The target is the 30S ribosomal protein S19e from Archaea, a protein of the small ribosomal subunit; the chain used here may be only one domain of it. The binder is a nanobody of 126 residues, and both chains are numbered sequentially from their first residue.

Target sequence: MHNWSKYNDGEFMKKSKTIIKAELLKKLRRRGNWGNSHTAFDDLPRGFPKDLRGSVKEIADELAKEGLLLDKPTGYGRHVSLNPQRKAEIDRIIEEALD

Starting binder sequence: DVQLVESGGGLVQAGGSLRLSCAASGFDIDESPMYWGRQAPGKGREWVSGIIIGLRFTAYASSVKGRFTISRDNAKNTLYLQMNNLKPEDTALYYCVKIRSLSLDLPVSVSEFNYWGQGTQVTVSS

Predicted structure:
């Protein structure tokens, strides 16, 4: 875990991570990627600013470890989808970050 | 090569206004997180306002919220900070920063080498 408190810009970096997480979840929700309606992990950064694309992948990994995304291994690579059992939490994350 | 050049600082009376500019080259400002920071004499650096243009996200430190506005002109690849109702405690060197990475595993040494401008001085007299 990186120590955000060591640098003066740590609050802005934390806020930025929160907004990226919400935008990723919102993108998947808008596309209808729930449960068995999965999409390629490597396509998740599409549409995000160029310098944030690595961060999008790392945040997606974190969300999968937390159970908000479902991992779907395929013969053509990793796929993911939103966990329908966590819809209320996903909606809350989107709404609170966009306030 | 990434370059950030700040301008628009100066001496202003309390209650006045200034607009700072940060001309960026070597990258597109709509592709990176950026922020304005400041440093007063004898004090540490503090963030003032940040932006992620491509996500339409802005944020402000509590000490400046309602008084300062961050904005940009993508055609000029330039970031702005409009500072209204200036107070003597706003006296500082103001600089813009391009954040190198928002990675969760960002090493401490890499974070210290975000791209920085040299700054523009703002002095607010009583």
């Amino acid at each position: 875990m990186h120590n955000w408190s060591k640098y003066n810009d740590g609050e802005f970096m934390k806020k930025s991570k929160t907004i990226i997480k919400a935008e990723l979840l919102k993108k998947l929700r808008r596309r209808g990627n729930w449960g068995n309606s999965h999409t390629a992990f490597d396509d998740l950064p599409r549409g995000f600013p160029k310098d944030l694309r690595g961060s999008v992948k790392e945040i997606a990994d974190e969300l999968a470890k937390e159970g908000l995304l479902l991992d779907k291994p395929t013969g053509y690579g990793r796929h993911v989808s939103l966990n329908p059992q966590r819809k209320a939490e996903i909606d809350r994350i989107i709404e609170e970050a966009l306030d | 090569d990434v370059q950030l050049v700040e301008s628009g600082g100066g001496l202003v009376q309390a209650g006045g206004s200034l607009r700072l500019s940060c001309a960026a080259s070597g990258f597109d400002i709509d592709e990176s997180p950026m922020y304005w920071g400041r440093q007063a004499p004898g004090k540490g650096r503090e963030w003032v306002s940040g932006i992620i243009i491509g996500l339409r996200f802005t944020a402000y430190a509590s000490s400046v919220k309602g008084r300062f506005t961050i904005s940009r002109d993508n055609a000029k690849n330039t970031l702005y900070l409009q500072m209204n109702n200036l107070k003597p405690e706003d006296t500082a060197l103001y600089y813009c920063v391009k954040i190198r990475s928002l990675s969760l595993d960002l090493p401490v040494s890499v974070s210290e080498f975000n791209y920085w401008g040299q700054g523009t001085q703002v002095t607010v007299s009583s």

Every structure and every binding outcome below is computed, not measured in a laboratory.

The site combines helical residues, from E11 to E23 and from K50 to E62, with loop residues Y7 to D9 and G47 to P49. Target F12, M13, I19, I20 and L52 offer nonpolar surface, while D9, E11, K15, K17, K50, D51, E58 and E62 put charge around it. In the starting model, binder CDR1 meets the D51 region: E31 hydrogen-bonds to the backbone of target K50, S32 hydrogen-bonds to D51, and P33 rests against L52. Binder Y35 hydrogen-bonds to D9. W47, F57 and A59 gather around F12, L55 lies against F48 and P49, and CDR3 brings a K98 salt bridge to D51 plus nonpolar contacts from I99, L102 and L104. This starting design is the first incumbent.

Applied to the incumbent, E to W at position 112 is predicted to be binding-neutral. The incumbent stays. This CDR3 residue has no steady contact with the target as glutamate, and none as tryptophan. The likely reason is simply distance from the interface: a large aromatic side chain adds little if it meets nothing.

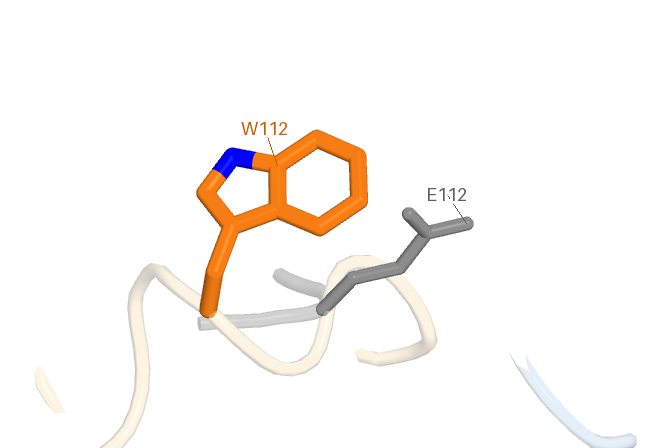
E to W at position 112, with the old side chain in gray and the new one in orange, the old binder laid onto the new pose; target residues would be blue, but none is close enough to be drawn. Only one of the repeated predictions is pictured each time, with dashes for its possible hydrogen bonds; the text goes by what most predictions agree on, which may be fewer bonds.

The modeled complex suggests that P to S at position 33, versus the incumbent, loosens binding to the target by a large margin. The incumbent stays. In CDR1, P33 rests against target L52, one nonpolar surface on another. With serine there, the model gives no pose that can be trusted, so new contacts cannot be read. A small polar side chain is probably a poor partner for L52.

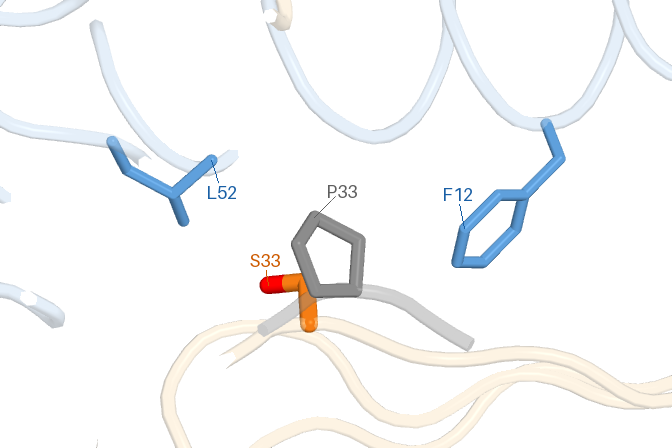
P to S at position 33, shown with target residues F12 and L52.

Once G to K at position 54 is made, the binder is expected to grip the target more tightly than the incumbent does. It becomes the new incumbent. In CDR2, G54 only grazes target P49; K54 lies firmly against it, and the pose moves somewhat. The gain probably comes from the added length, since glycine has no side chain to offer. No salt bridge appears here, so charge is not the evident cause.

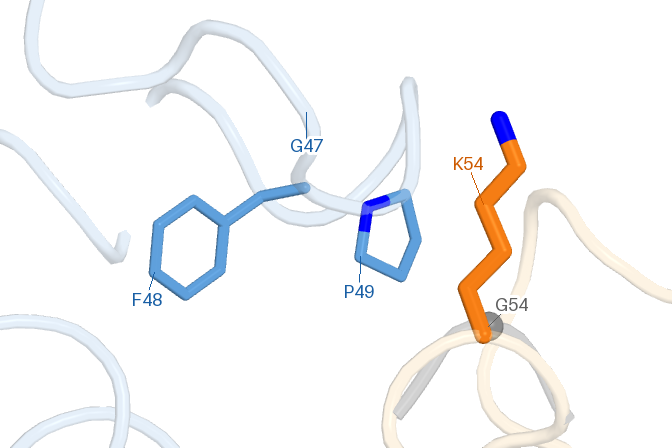
G to K at position 54, shown with target residues G47, F48 and P49.

Candidate with I to E at position 51, F to M at position 57 and F to V at position 113: predicted target affinity versus the incumbent, lower. The incumbent stays. E51 keeps only the slight touch on target F12 that I51 has. M57 still contacts F12 and I19 but gives up K15, and V113 gains a faint touch on M13. A charge beside F12 may well be unfavorable, but the three edits come together and the loss cannot be assigned to one.

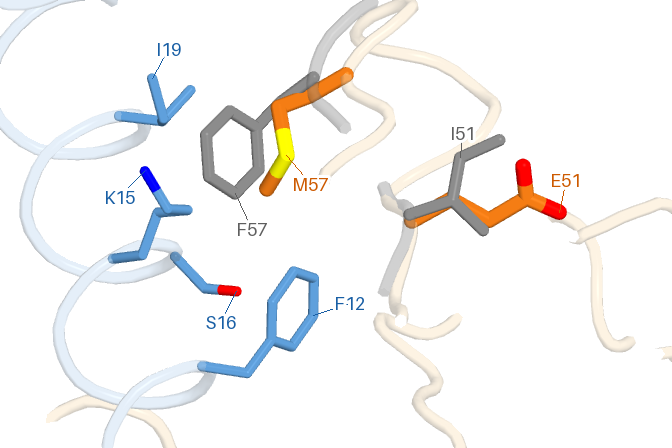
F to M at position 57 and I to E at position 51, shown with target residues F12, K15, S16 and I19.

Tagged F to D at position 57, S to F at position 103 and L to I at position 104; the binder is now predicted to bind the target far less readily. The incumbent stays. Before the edits, F57 contacts F12, K15 and I19, S103 grazes S55 and E58, and L104 lies on K17. Afterwards no reliable pose remains for any of them. Aspartate is a likely misfit beside nonpolar F12 and I19, though the other two edits may share the blame.

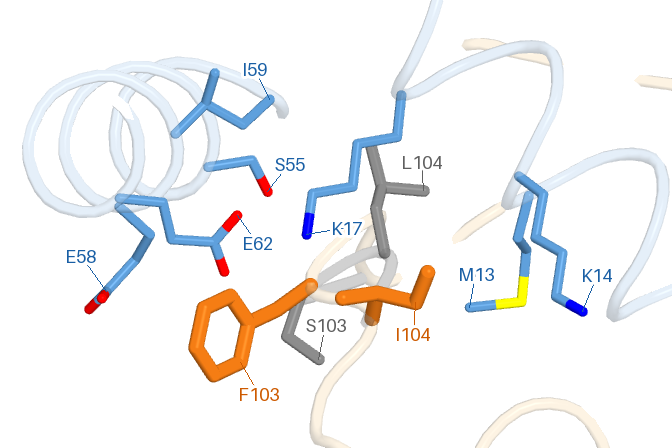
S to F at position 103 and L to I at position 104, shown with target residues M13, K14, K17, S55, E58, I59 and E62.

Applied to the incumbent, F to I at position 113 is predicted to be binding-neutral. The incumbent stays. This CDR3 residue has no steady contact with the target before or after. Both side chains are nonpolar, and with nothing on the target to meet, the difference in size probably matters little.

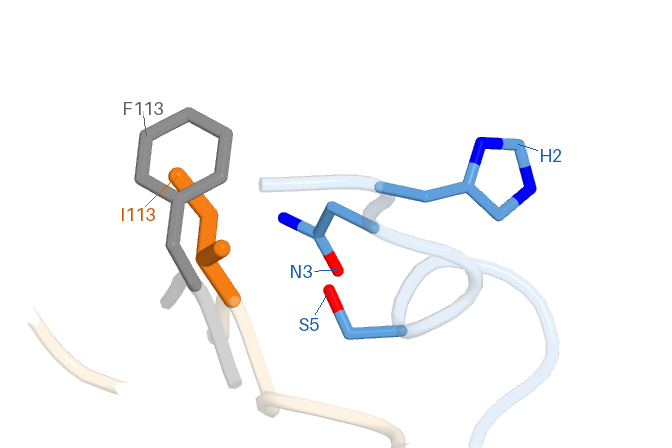
F to I at position 113, shown with target residues H2, N3 and S5.

The modeled complex suggests that G to Y at position 50, I to L at position 51 and S to Q at position 101, versus the incumbent, loosen binding to the target by a large margin. The incumbent stays. Y50 looks productive in isolation, with contact on F12 and a hydrogen bond to S16. Yet the pose shifts: binder Y35 loses its contact with D9, W47 leaves E11 and F12, and D105 comes near the like charge of E58. L104 reaches I59 and W116 reaches W4, while L51 loses its light touch on F12 and Q101 only grazes D51. Tyrosine's bulk in place of glycine may drive the shift, but the grouping leaves that open.

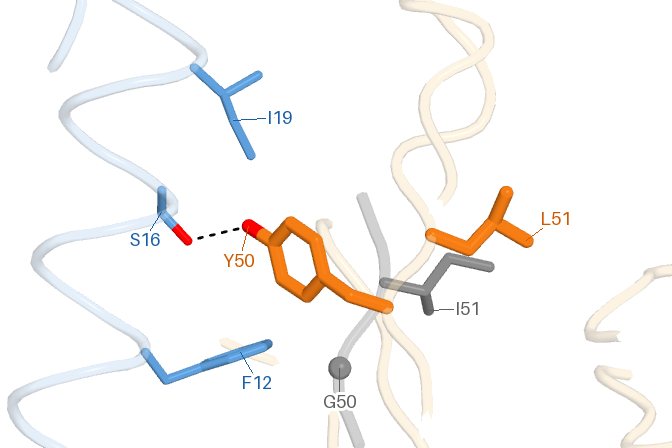
G to Y at position 50 and I to L at position 51, shown with target residues F12, S16 and I19.

Once I to D at position 51 is made, the binder is expected to grip the target far more loosely than the incumbent does. The incumbent stays. I51, in CDR2, only grazes target F12, and D51 of the binder loses even that. A negative charge is probably unwelcome near this nonpolar patch, but so slight a lost contact does not account for so large a drop.

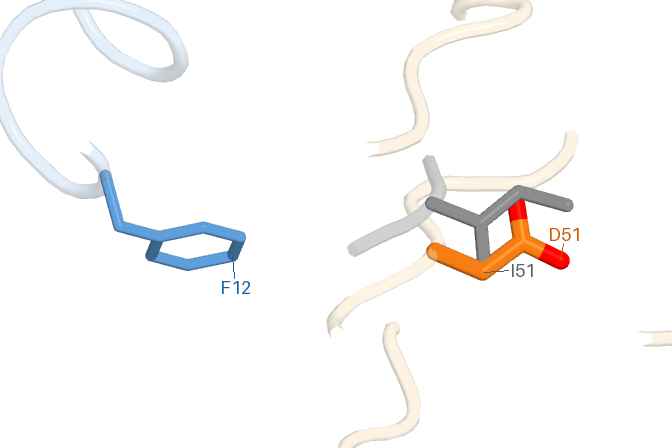
I to D at position 51, shown with target residue F12.

Candidate with S to P at position 32, I to F at position 51 and S to T at position 103: predicted target affinity versus the incumbent, lower. The incumbent stays. P32 still touches target D51 but loses the hydrogen bond that S32 makes, as expected when a hydroxyl is removed. F51 still grazes F12, and T103 grazes K17 and E58. Elsewhere, binder R45 gains a salt bridge with D9, while E31 loses its backbone pairing with D51 and L55 leaves F48. No single edit can be held responsible.

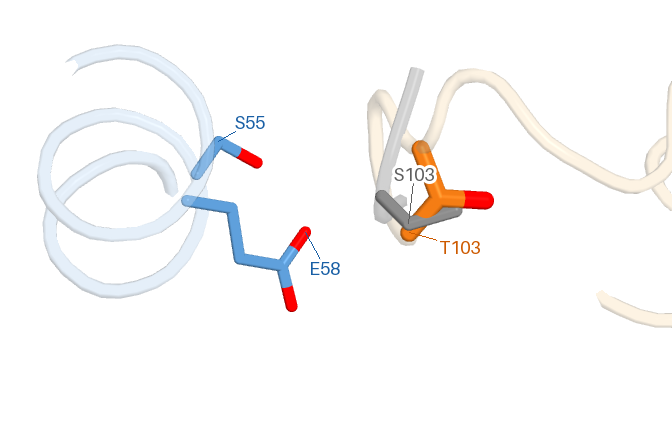
S to T at position 103, shown with target residues S55 and E58.

Tagged Y to W at position 35, A to R at position 59 and L to E at position 102; the binder is now predicted to bind the target far less readily. The incumbent stays. Y35 hydrogen-bonds to D9 and touches F12, A59 sits on F12, and L102 covers M13 while its backbone hydrogen-bonds to S55. None of the replacements has a reliable pose. Charged side chains at 59 and 102 replace nonpolar ones that face nonpolar residues, a plausible cost, but the share of each edit is unknown.

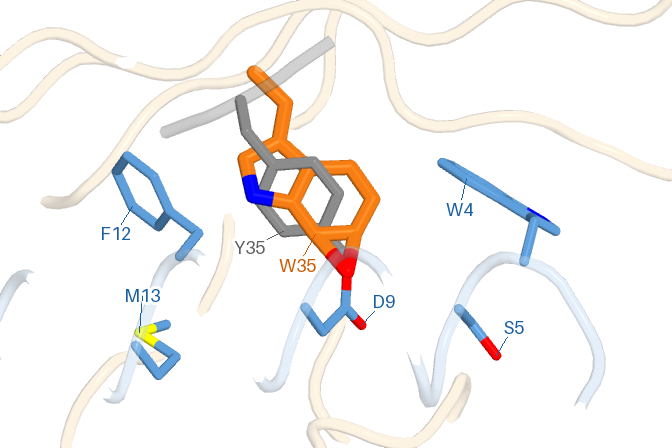
Y to W at position 35, shown with target residues W4, S5, D9, F12 and M13.

Applied to the incumbent, L to R at position 102 is predicted to be binding-neutral. The incumbent stays. R102 gives up the contact with M13 and the backbone hydrogen bond to S55, keeping only a light touch on S55. Meanwhile the nearby L104 gains contact with target L52. That new nonpolar contact may offset the loss, so position 102 appears to tolerate a positive charge.

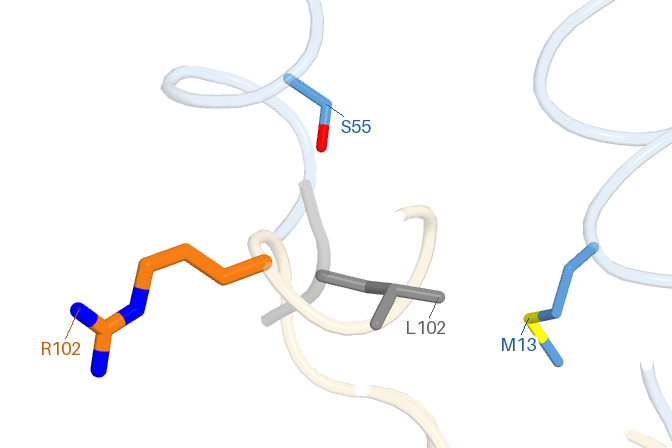
L to R at position 102, shown with target residues M13 and S55.

The modeled complex suggests that A to V at position 59, V to Y at position 97 and S to N at position 109, versus the incumbent, loosen binding to the target by a large margin. The incumbent stays. V59 keeps F12 and adds K15, Y97 grazes D9, and N109 grazes W4. But the pose shifts, Y35 loses D9 altogether, and W47 leaves E11. L104 gains I20, while D105 nears E58 and E62, where like charges probably repel. Local gains at the edited positions do not rescue this candidate, and which edit does the harm is unresolved.

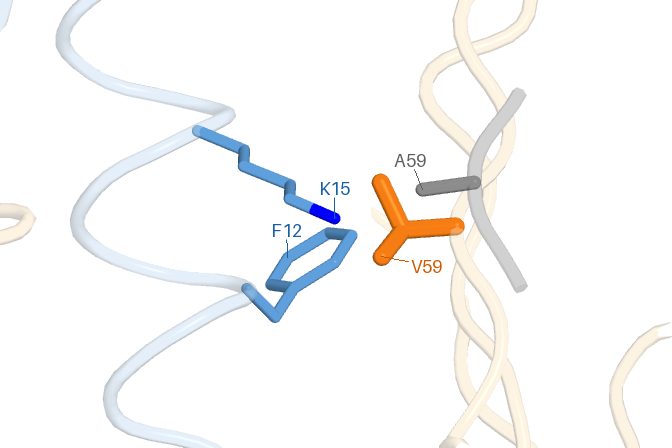
A to V at position 59, shown with target residues F12 and K15.

Once S to G at position 32 is made, the binder is expected to grip the target about as tightly as the incumbent does. The incumbent stays. G32 has no side chain to hydrogen-bond to D51 and only grazes P49 and D51. Binder E31 exchanges its side-chain hydrogen bond to the K50 backbone for a backbone-to-backbone one, and now sits near the like charge of D51. The serine hydrogen bond is probably worth little by itself.

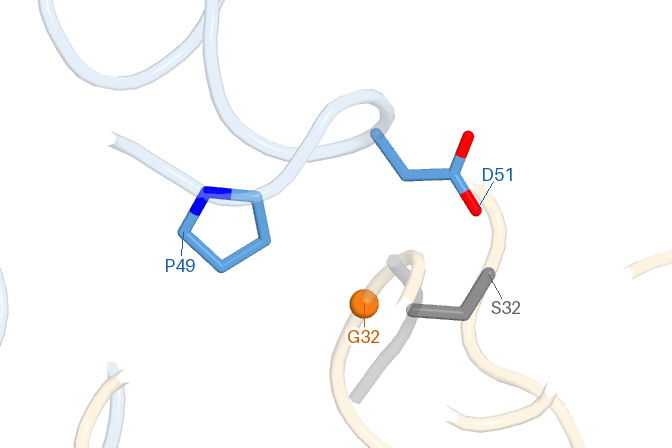
S to G at position 32, shown with target residues P49 and D51.

Candidate with G to R at position 50: predicted target affinity versus the incumbent, far lower. The incumbent stays. R50 gains contact with F12 and a hydrogen bond to S16, just as tyrosine does here. Again the pose shifts, Y35 loses D9, and W47 leaves E11. With this edit alone, the likely problem is size: a long side chain where glycine has none.

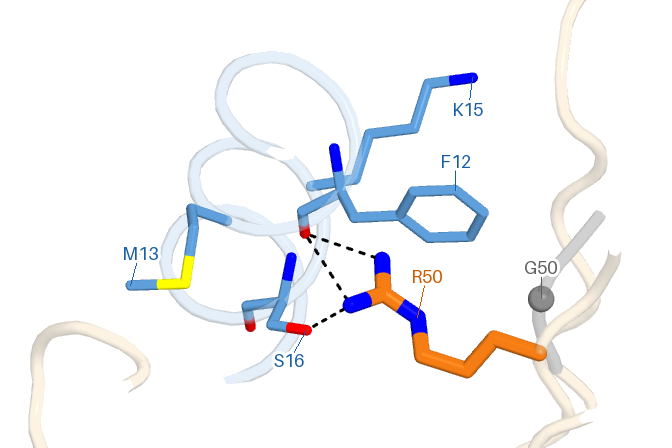
G to R at position 50, shown with target residues F12, M13, K15 and S16.

Tagged R to K at position 100; the binder is predicted to bind the target as before. The incumbent stays. Both side chains are positive and both only graze target D51, which fits a neutral result. The pose does shift, costing Y35 its hydrogen bond to D9 and F57 its contact with K15, so those two losses need not be damaging on their own.

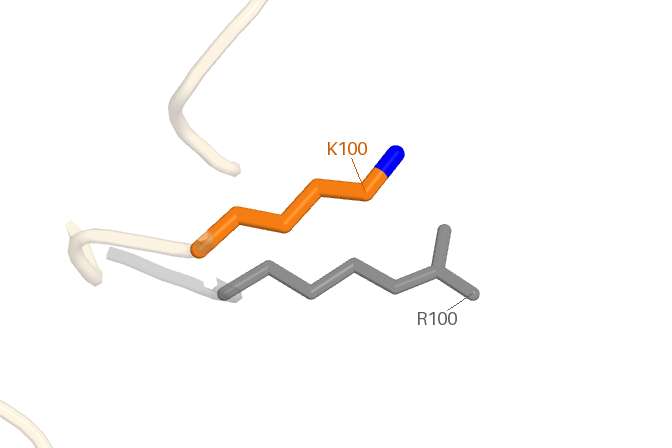
R to K at position 100, with no target residue close enough to be drawn.

Applied to the incumbent, P to M at position 33, L to F at position 102 and V to G at position 108 are together predicted to favor binding. This candidate becomes the new incumbent. M33 keeps L52 and adds F12, M13 and S16. F102 keeps M13 and the backbone hydrogen bond to S55, and reaches K17 and I20. G108, like V108, has no steady contact. The pose shifts, L104 gains E58 by contact and backbone hydrogen bond, and I99 leaves F12. Larger nonpolar side chains at 33 and 102 plausibly cover more of the surface, but the edits are not separated.

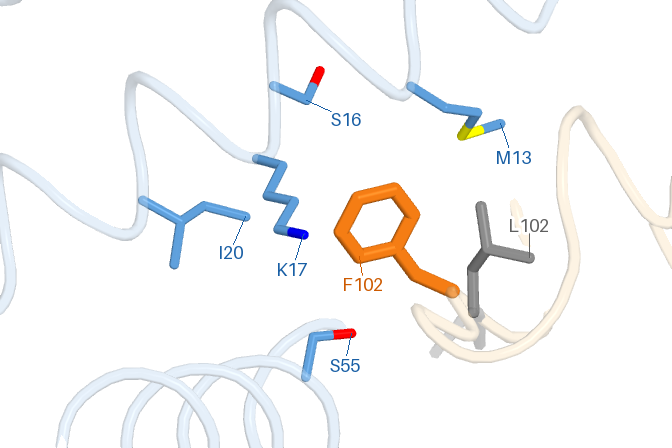
L to F at position 102, shown with target residues M13, S16, K17, I20 and S55.

That last candidate is the overall best. It carries K54, M33, F102 and G108, and is predicted to bind far better than the starting design, with a confidently modeled interface.

Final binder sequence: DVQLVESGGGLVQAGGSLRLSCAASGFDIDESMMYWGRQAPGKGREWVSGIIIKLRFTAYASSVKGRFTISRDNAKNTLYLQMNNLKPEDTALYYCVKIRSFSLDLPGSVSEFNYWGQGTQVTVSS

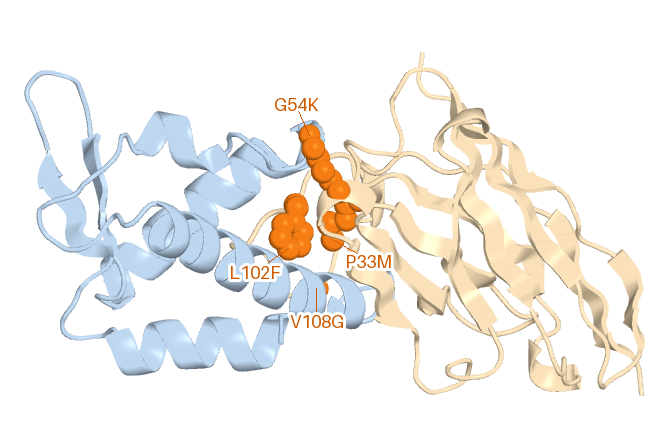
The whole final complex, target in pale blue and binder in pale orange, with the side chains that differ from the start as orange spheres.

What this target wants, as far as the predictions go, is a nonpolar core with polar contacts at its edges. Position 33 favors a nonpolar side chain against L52: serine alone is heavily disfavored, while methionine appears in the best design. Position 54 favors lysine's reach over P49. Position 50 favors glycine; arginine alone fails badly, and tyrosine fails in company. Position 51 should stay nonpolar and is best left as isoleucine, since aspartate alone is strongly disfavored and the other replacements appear only in losing groups. Aromatic F57 and small A59 also look worth keeping beside F12, though their replacements were never tested singly. Position 102 is more forgiving: arginine is neutral, phenylalanine belongs to a winning group, and glutamate to a losing one. Y35 and W47 hold the D9, E11 and F12 side, and K98 pairs with D51; keeping them is prudent, not proven. Positions 100, 112 and 113 offer little leverage in the single edits tried. The things to avoid are acidic side chains facing the F12 patch, bulk at position 50, and any new local contact bought by shifting the whole pose away from D9 and E11.